# Side-chain swaps in a nanobody against an Erwinia ClpX zinc finger protein

A lone tryptophan, on a strand near several basic residues, marked the binding site on this ClpX C4-type zinc finger family protein from Erwinia. All structures and binding outcomes described here were computed from models of the complex, not measured.

Target sequence: MINSETKQWHCDFCKVSNREVARMIVARDGAAICNNCVAICMNTLIEEIQGEANLNCFSADSKQVKS

Starting nanobody: QVQLVESGGGLVQPGGSLRLSCAASGSSDGISITGWYRQAPGKQRELVAHIDFYGTTHYADSVKGRFTISRDNAKNTVYLQMNSLKPEDTAVYYCNEERYEPVGPFFVVPGGNESWGQGTQVTVSS

Backbone model:
Amino acid sequence: MINSETKQWHCDFCKVSNREVARMIVARDGAAICNNCVAICMNTLIEEIQGEANLNCFSADSKQVKS
Amino acid sequence: QVQLVESGGGLVQPGGSLRLSCAASGSSDGISITGWYRQAPGKQRELVAHIDFYGTTHYADSVKGRFTISRDNAKNTVYLQMNSLKPEDTAVYYCNEERYEPVGPFFVVPGGNESWGQGTQVTVSS
Repeated sequence: MINSETKQWHCDFCKVSNREVARMIVARDGAAICNNCVAICMNTLIEEIQGEANLNCFSADSKQVKS
Repeated sequence: QVQLVESGGGLVQPGGSLRLSCAASGSSDGISITGWYRQAPGKQRELVAHIDFYGTTHYADSVKGRFTISRDNAKNTVYLQMNSLKPEDTAVYYCNEERYEPVGPFFVVPGGNESWGQGTQVTVSS
């Protein structure tokens, strides 16, 4: 969200000002996320999706247990 | 480069009203935060009001309740309606624009992308 007094954008995830990050992405309704939080969100979702893919690609009697 | 043209200044009696306009010309995608600043002789430039793309407004305490900032996106113009004018409102009024680059459905906020207008004189005296 933007602070109307300072005209600085603050990440709605980590609260850091746009002055302290490389980029801030802002939605039309004023929600904001910084580049660092975008990276964290992407990694979190990749791990969750990979967990689902591993379950779907189930080859349980292969060598995956010994590794 | 976006160029800003202020208009609507002039001489007015105390208690009167003026409406300032800040029209953007040149290449503009119409995605900005626009503000009005003023500078009286021998004083520092001070913020008067600003409005963002979402319509959220901010006013200096000295003008709250008397001034209203608004935006007409169709005309790429921001207005400052000044009512109940006082002699201490006498100044050169400048508009300022900070641009945001659109990326799909979002905007990206970089550091420092400002434009200023040439200023318009407002004089409040009998």

Residues are numbered sequentially along each chain, not by an antibody scheme. Initially, the binder's CDR3 paired backbone to backbone with target M24 and V26 and packed against target W9, while CDR2 reached target S4, K7 and R28. Each variant was compared with the best design so far, called the working design.

## 1. D52N and E98Y

With D52N in CDR2 and E98Y in CDR3, the predicted interaction suffered. Binder D52 had no steady contact, whereas E98 had formed a salt bridge with target K7. Losing that charge pair may have mattered, but the variant could not be placed reliably. Both swaps were dropped.

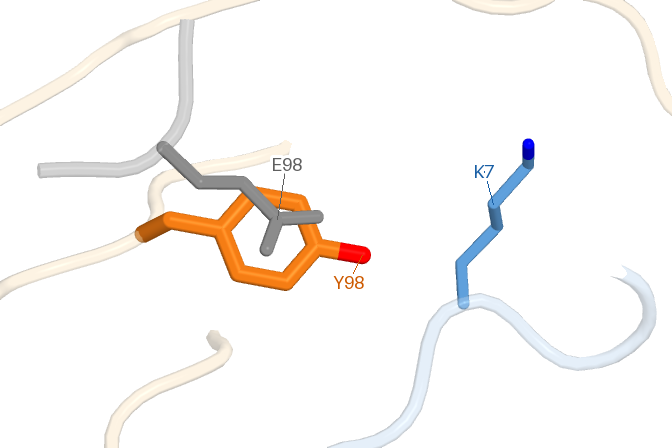
E98Y beside target K7, with the old side chain gray, the new one orange and target residues blue. Each close-up shows one of several predicted models, with close polar atoms joined by dashes; a bond that most other predictions lack is treated as absent in the text.

## 2. Y54E and H58D

Against the working design, the CDR2 variant with Y54E and H58D was predicted to bind tighter. Binder Y54 and H58 had rested against target R28 and S4, respectively. Now E54 formed a salt bridge with target R28, and D58 with target K7, while binder E98 switched to target R19. Matching acids to basic residues plausibly helped, though neither swap was tested alone. Both were kept.

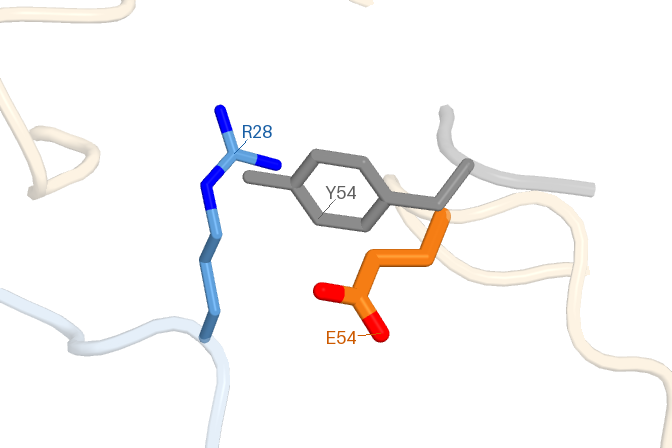
Y54E near target R28, with the old binder laid onto the new pose.

## 3. V109F

Under V109F in CDR3, the modelled interface became neither stronger nor weaker. Like valine, phenylalanine packed against target W9 and V26 and kept the backbone bond to target M24. It lost target N18, however, and binder Y100 lost target W9, perhaps offsetting any gain from the larger ring. The swap was not adopted.

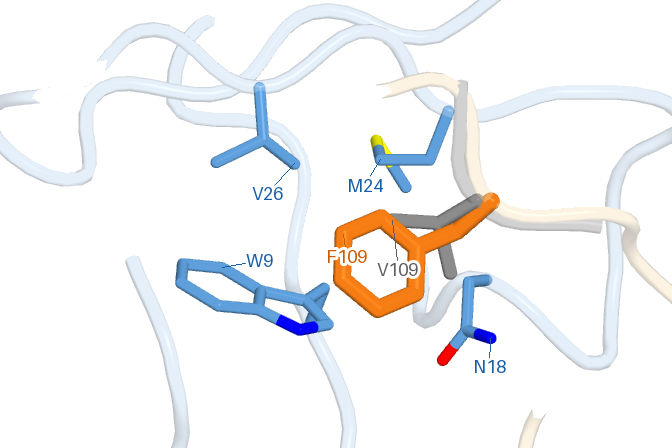
V109F with target W9, N18, M24 and V26.

## 4. V109F and G111A

Combining V109F with G111A in CDR3 gave a weaker predicted binder. Binder F109 behaved as before, and A111 kept the backbone bond to target A22 while packing against it. Binder P110 lost its hydrogen bond to target N18. Since V109F alone was neutral, the alanine was the likely cause, perhaps by restricting the loop. Neither swap was kept.

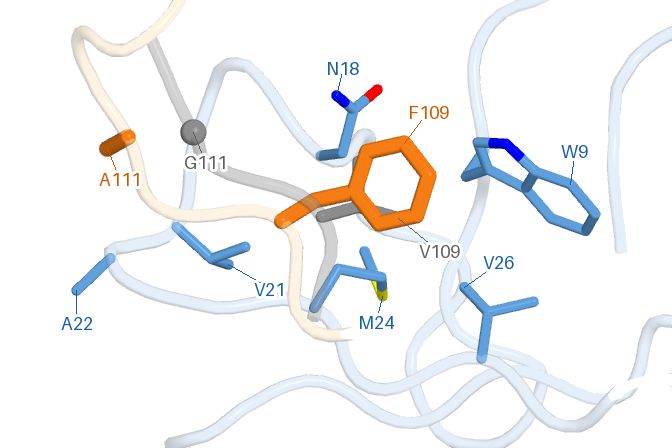
V109F and G111A with target W9, A22, M24 and V26.

## 5. E98D and F107G

With E98D and F107G in CDR3, the binder was expected to hold the target less firmly. Binder D98 preserved the salt bridge to target R19 and added a hydrogen bond to target N18. Binder G107 kept the backbone bond to target V26 but gave up the ring's contact with target R28, and Y100 lost target W9. The lost packing may have outweighed the gains, and the variant was set aside.

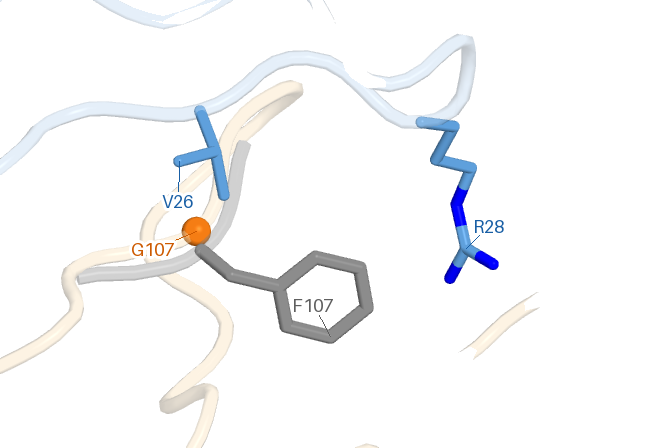
F107G beside target V26 and R28.

## 6. E54R and F107G

Predicted binding suffered greatly with E54R and F107G. The swaps removed both the salt bridge and the aromatic packing that the binder had made with target R28, and introduced a like charge. No dependable pose emerged to test that explanation, and the working design stood.

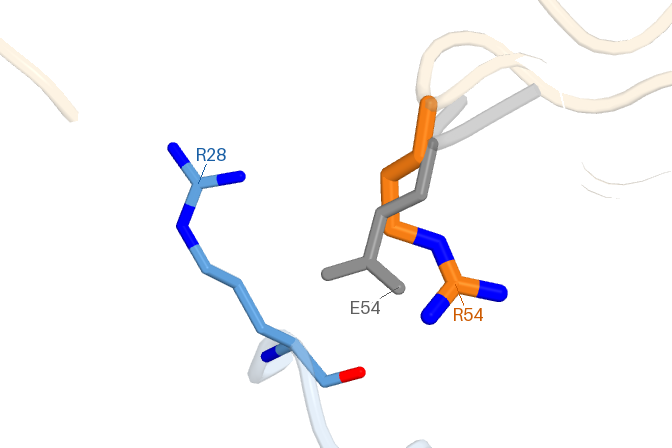
E54R near target R28, with the variant laid onto the earlier design's pose.

## 7. Y100L and V109F

The CDR3 variant with Y100L and V109F was predicted to bind about as well as the working design. Binder Y100 had hydrogen-bonded to and packed against target W9, while L100 made no lasting contact. Binder F109 covered target W9, M24 and V26, suggesting that the tyrosine was dispensable with this ring present. Neither swap was adopted.

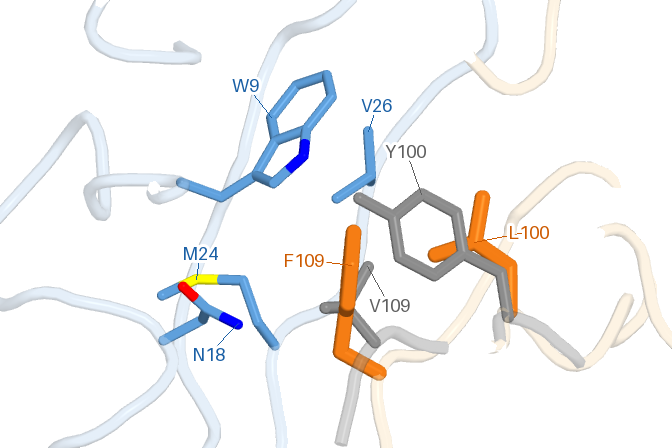
Y100L and V109F with target W9, N18, M24 and V26.

## 8. V108I and V109Y

Under V108I and V109Y in CDR3, the modelled interface weakened. Binder V108 had leaned on target R23, and V109 on target W9, N18 and V26. Extra bulk or a hydroxyl may have fitted poorly, but the pose was too uncertain to tell. Both were dropped.

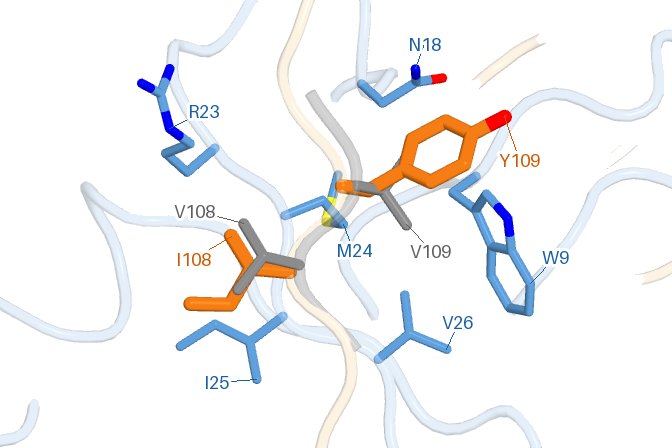
V108I and V109Y with target W9, N18, R23 and V26.

## 9. I33D and E54R

I33D in CDR1, together with E54R, gave a stronger predicted binder. Binder I33 had lacked steady contacts, and D33 only grazed target I2 and W9. Binder R54 traded the salt bridge for packing against target R28, while V109 slipped off target W9 and V26. Arginines can stack despite their charge, but these contacts did not explain the gain. Both swaps were carried forward.

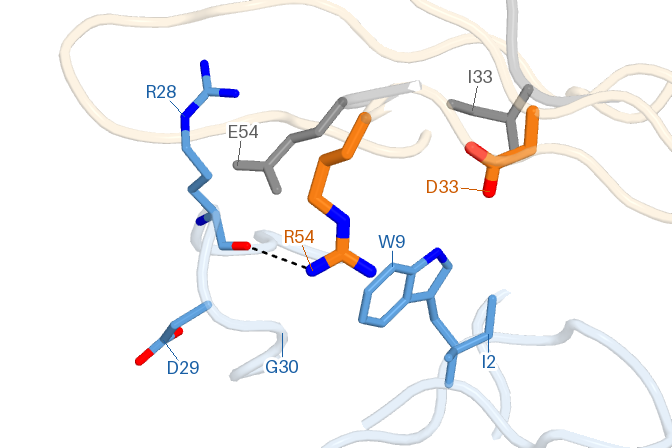
I33D and E54R with target I2, W9, R28 and D29.

## 10. P110R

With P110R in CDR3, the binder was expected to grip the target more firmly. Like proline, the arginine packed against target R23, although it brought a like charge close. A longer packing surface or a freer backbone may have outweighed the repulsion. The swap joined the working design.

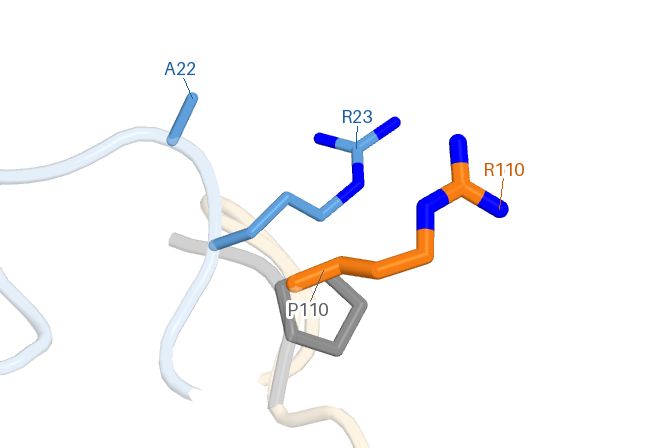
P110R beside target A22 and R23.

## 11. F106Q and R110E

The predicted interaction suffered badly with F106Q and R110E in CDR3. Binder Q106 abandoned the ring's packing on target I25 and A27 for a backbone bond to target R28. Binder E110 left target R23 for target N18 and M24, and F107 lost its backbone bond to target V26. The loop appeared to have slid out of register, and both swaps were discarded.

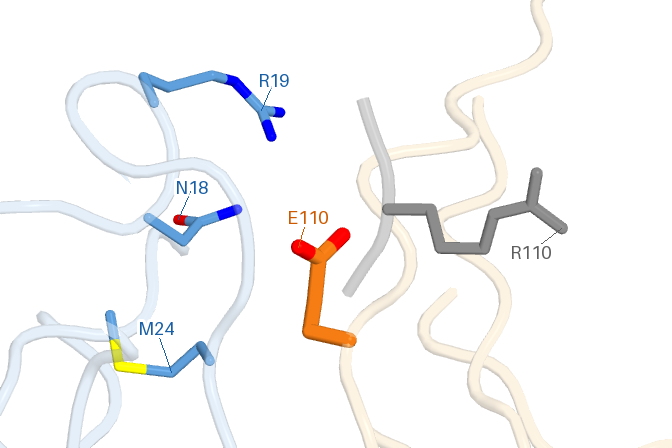
R110E with target N18, R19 and M24, with the old binder laid onto the new pose.

## 12. Y100F and F106M

The variant with Y100F and F106M roughly matched the working design in predicted binding. Binder F100 could no longer hydrogen-bond to target W9 but packed against it and target V26, while D33 gained a hydrogen bond to the tryptophan. Binder M106 retained target I25 and lost target A27. Preserving hydrophobic character seemed sufficient, but neither swap was adopted.

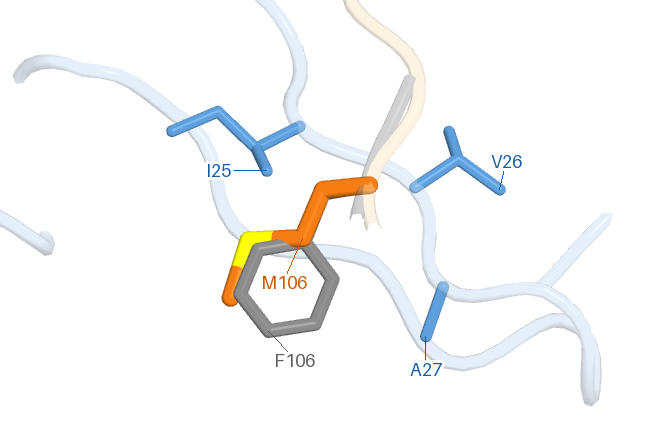
F106M with target I25, V26 and A27.

## 13. F107G and V109F

Under F107G and V109F, the modelled interface strengthened. Binder G107 lost target R28, while F109 restored packing on target W9 and V26, and both kept their backbone bonds. Binder D33 hydrogen-bonded to target W9, and D52 and F53 packed against it as Y100 moved off. Neither swap had featured in an improvement before, so the gain probably depended on their pairing or on the intervening changes. Both were kept.

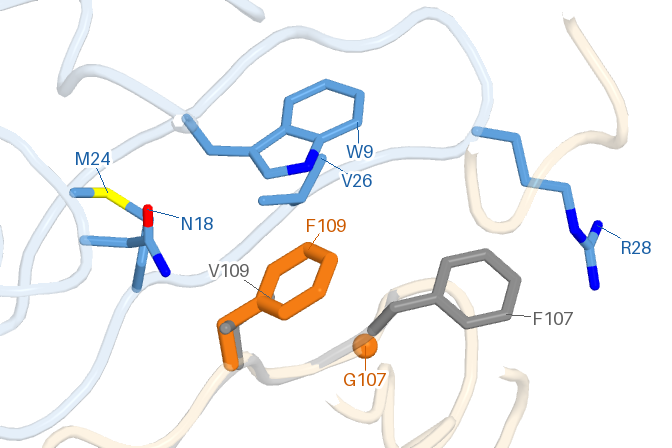
F107G and V109F with target W9, M24, V26 and R28.

## 14. T56D and E98D

T56D in CDR2 with E98D gave a comparable predicted binder. Binder position 56 had no steady contact before or after. The shorter D98 stopped packing against target R19 but kept that salt bridge and the hydrogen bond to target N18, suggesting that either acid served. The working design stayed.

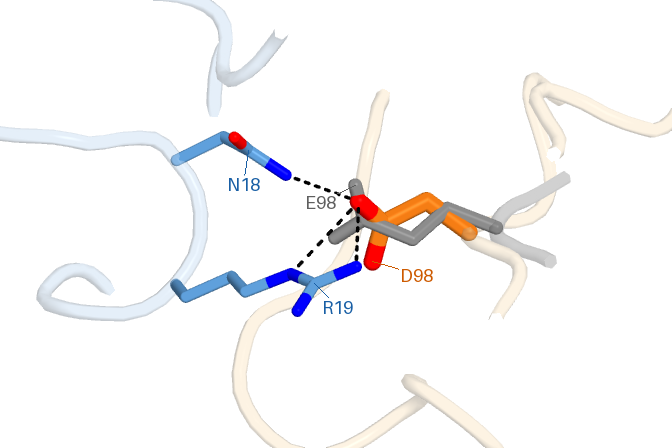
E98D with target N18 and R19.

## 15. Y100F and G107P

With Y100F and G107P, the binder was expected to hold the target far less firmly. Binder F100 still touched target V26 but lacked the hydroxyl that had bonded to its backbone. Binder P107 kept its own backbone bond there, while R54 and G111 lost hydrogen bonds to target D29 and A22, respectively. Proline's rigidity, the missing hydroxyl or both could have been responsible. Neither swap was kept.

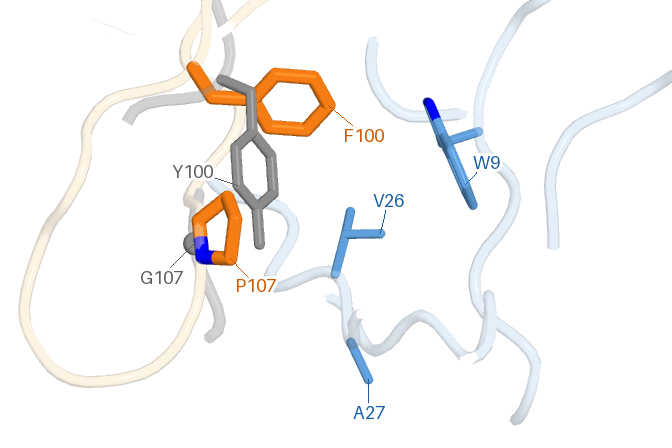
Y100F and G107P with target W9, V26 and A27.

## 16. R110Y and G111M

Predicted binding suffered sharply with R110Y and G111M. Binder Y110 packed against target R23 without the like charge, and M111 added packing on target E20, V21 and A22. However, binder D52 left target W9, and Y100 lost its hydrogen bond to target V26. As with alanine, a side chain at binder position 111 may have distorted the loop, though it was not isolated here. Both were dropped.

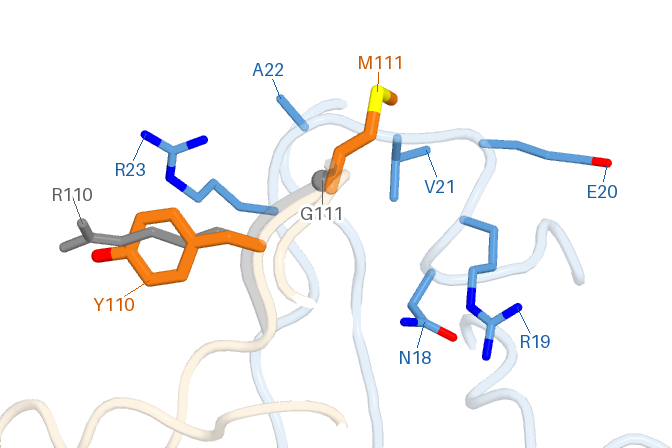
R110Y and G111M with target E20, V21, A22 and R23.

## 17. T56D

With T56D alone, predicted binding was about the same as the working design's. Neither threonine nor aspartate engaged the target steadily, which probably explained the indifference. The swap was not adopted.

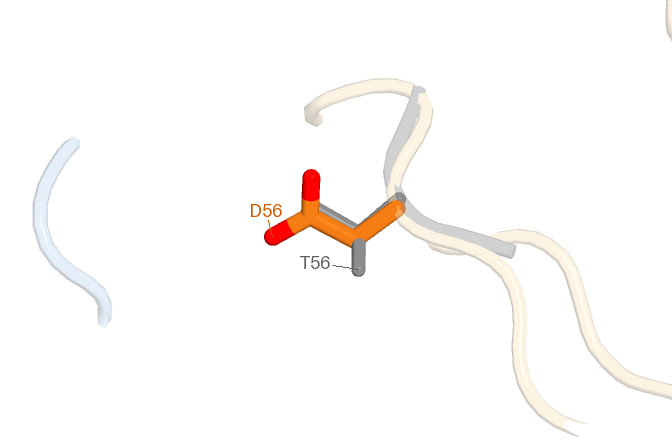
T56D, with no target residue close enough to be drawn.

## What the target favored

The best design was variant 13, carrying I33D, Y54R, H58D, F107G, V109F and P110R relative to the start. It was predicted to bind far better than the starting nanobody, with a confidently modelled interface.

Final nanobody: QVQLVESGGGLVQPGGSLRLSCAASGSSDGISDTGWYRQAPGKQRELVAHIDFRGTTDYADSVKGRFTISRDNAKNTVYLQMNSLKPEDTAVYYCNEERYEPVGPFGVFRGGNESWGQGTQVTVSS

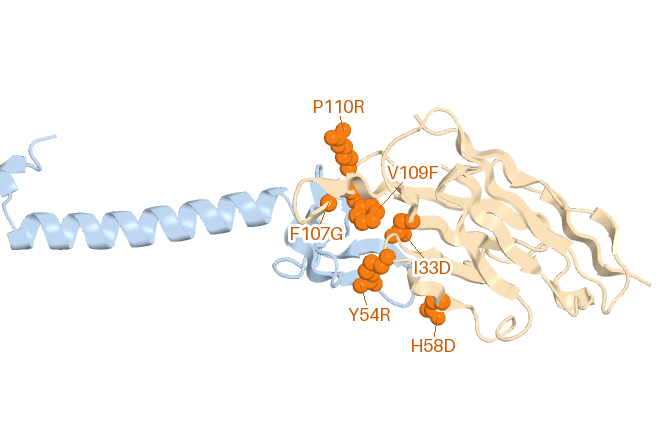
The final complex, with the target pale blue, the binder pale orange and side chains differing from the start as orange spheres.

The predictions favored a CDR3 whose positions 107, 109 and 111 paired backbone to backbone with target V26, M24 and A22. Around this lay a hydrophobic side chain at binder 106 for target I25 and A27, and F109, in combination with G107, for target W9 and V26. Binder D33 hydrogen-bonded to target W9, F53 packed against it, and Y100 bonded to the backbone of target V26.

Acids at binder 58 and 98 suited target K7 and R19. Charge matching was not a universal guide, however: binder R110 was favored over proline beside target R23, and R54 ended up bonded to the backbone of target D29.

The models argued against replacing binder G111 and, less certainly because the swaps came in pairs, against proline at 107, glutamine at 106, glutamate at 110 and tyrosine at 98 or 109.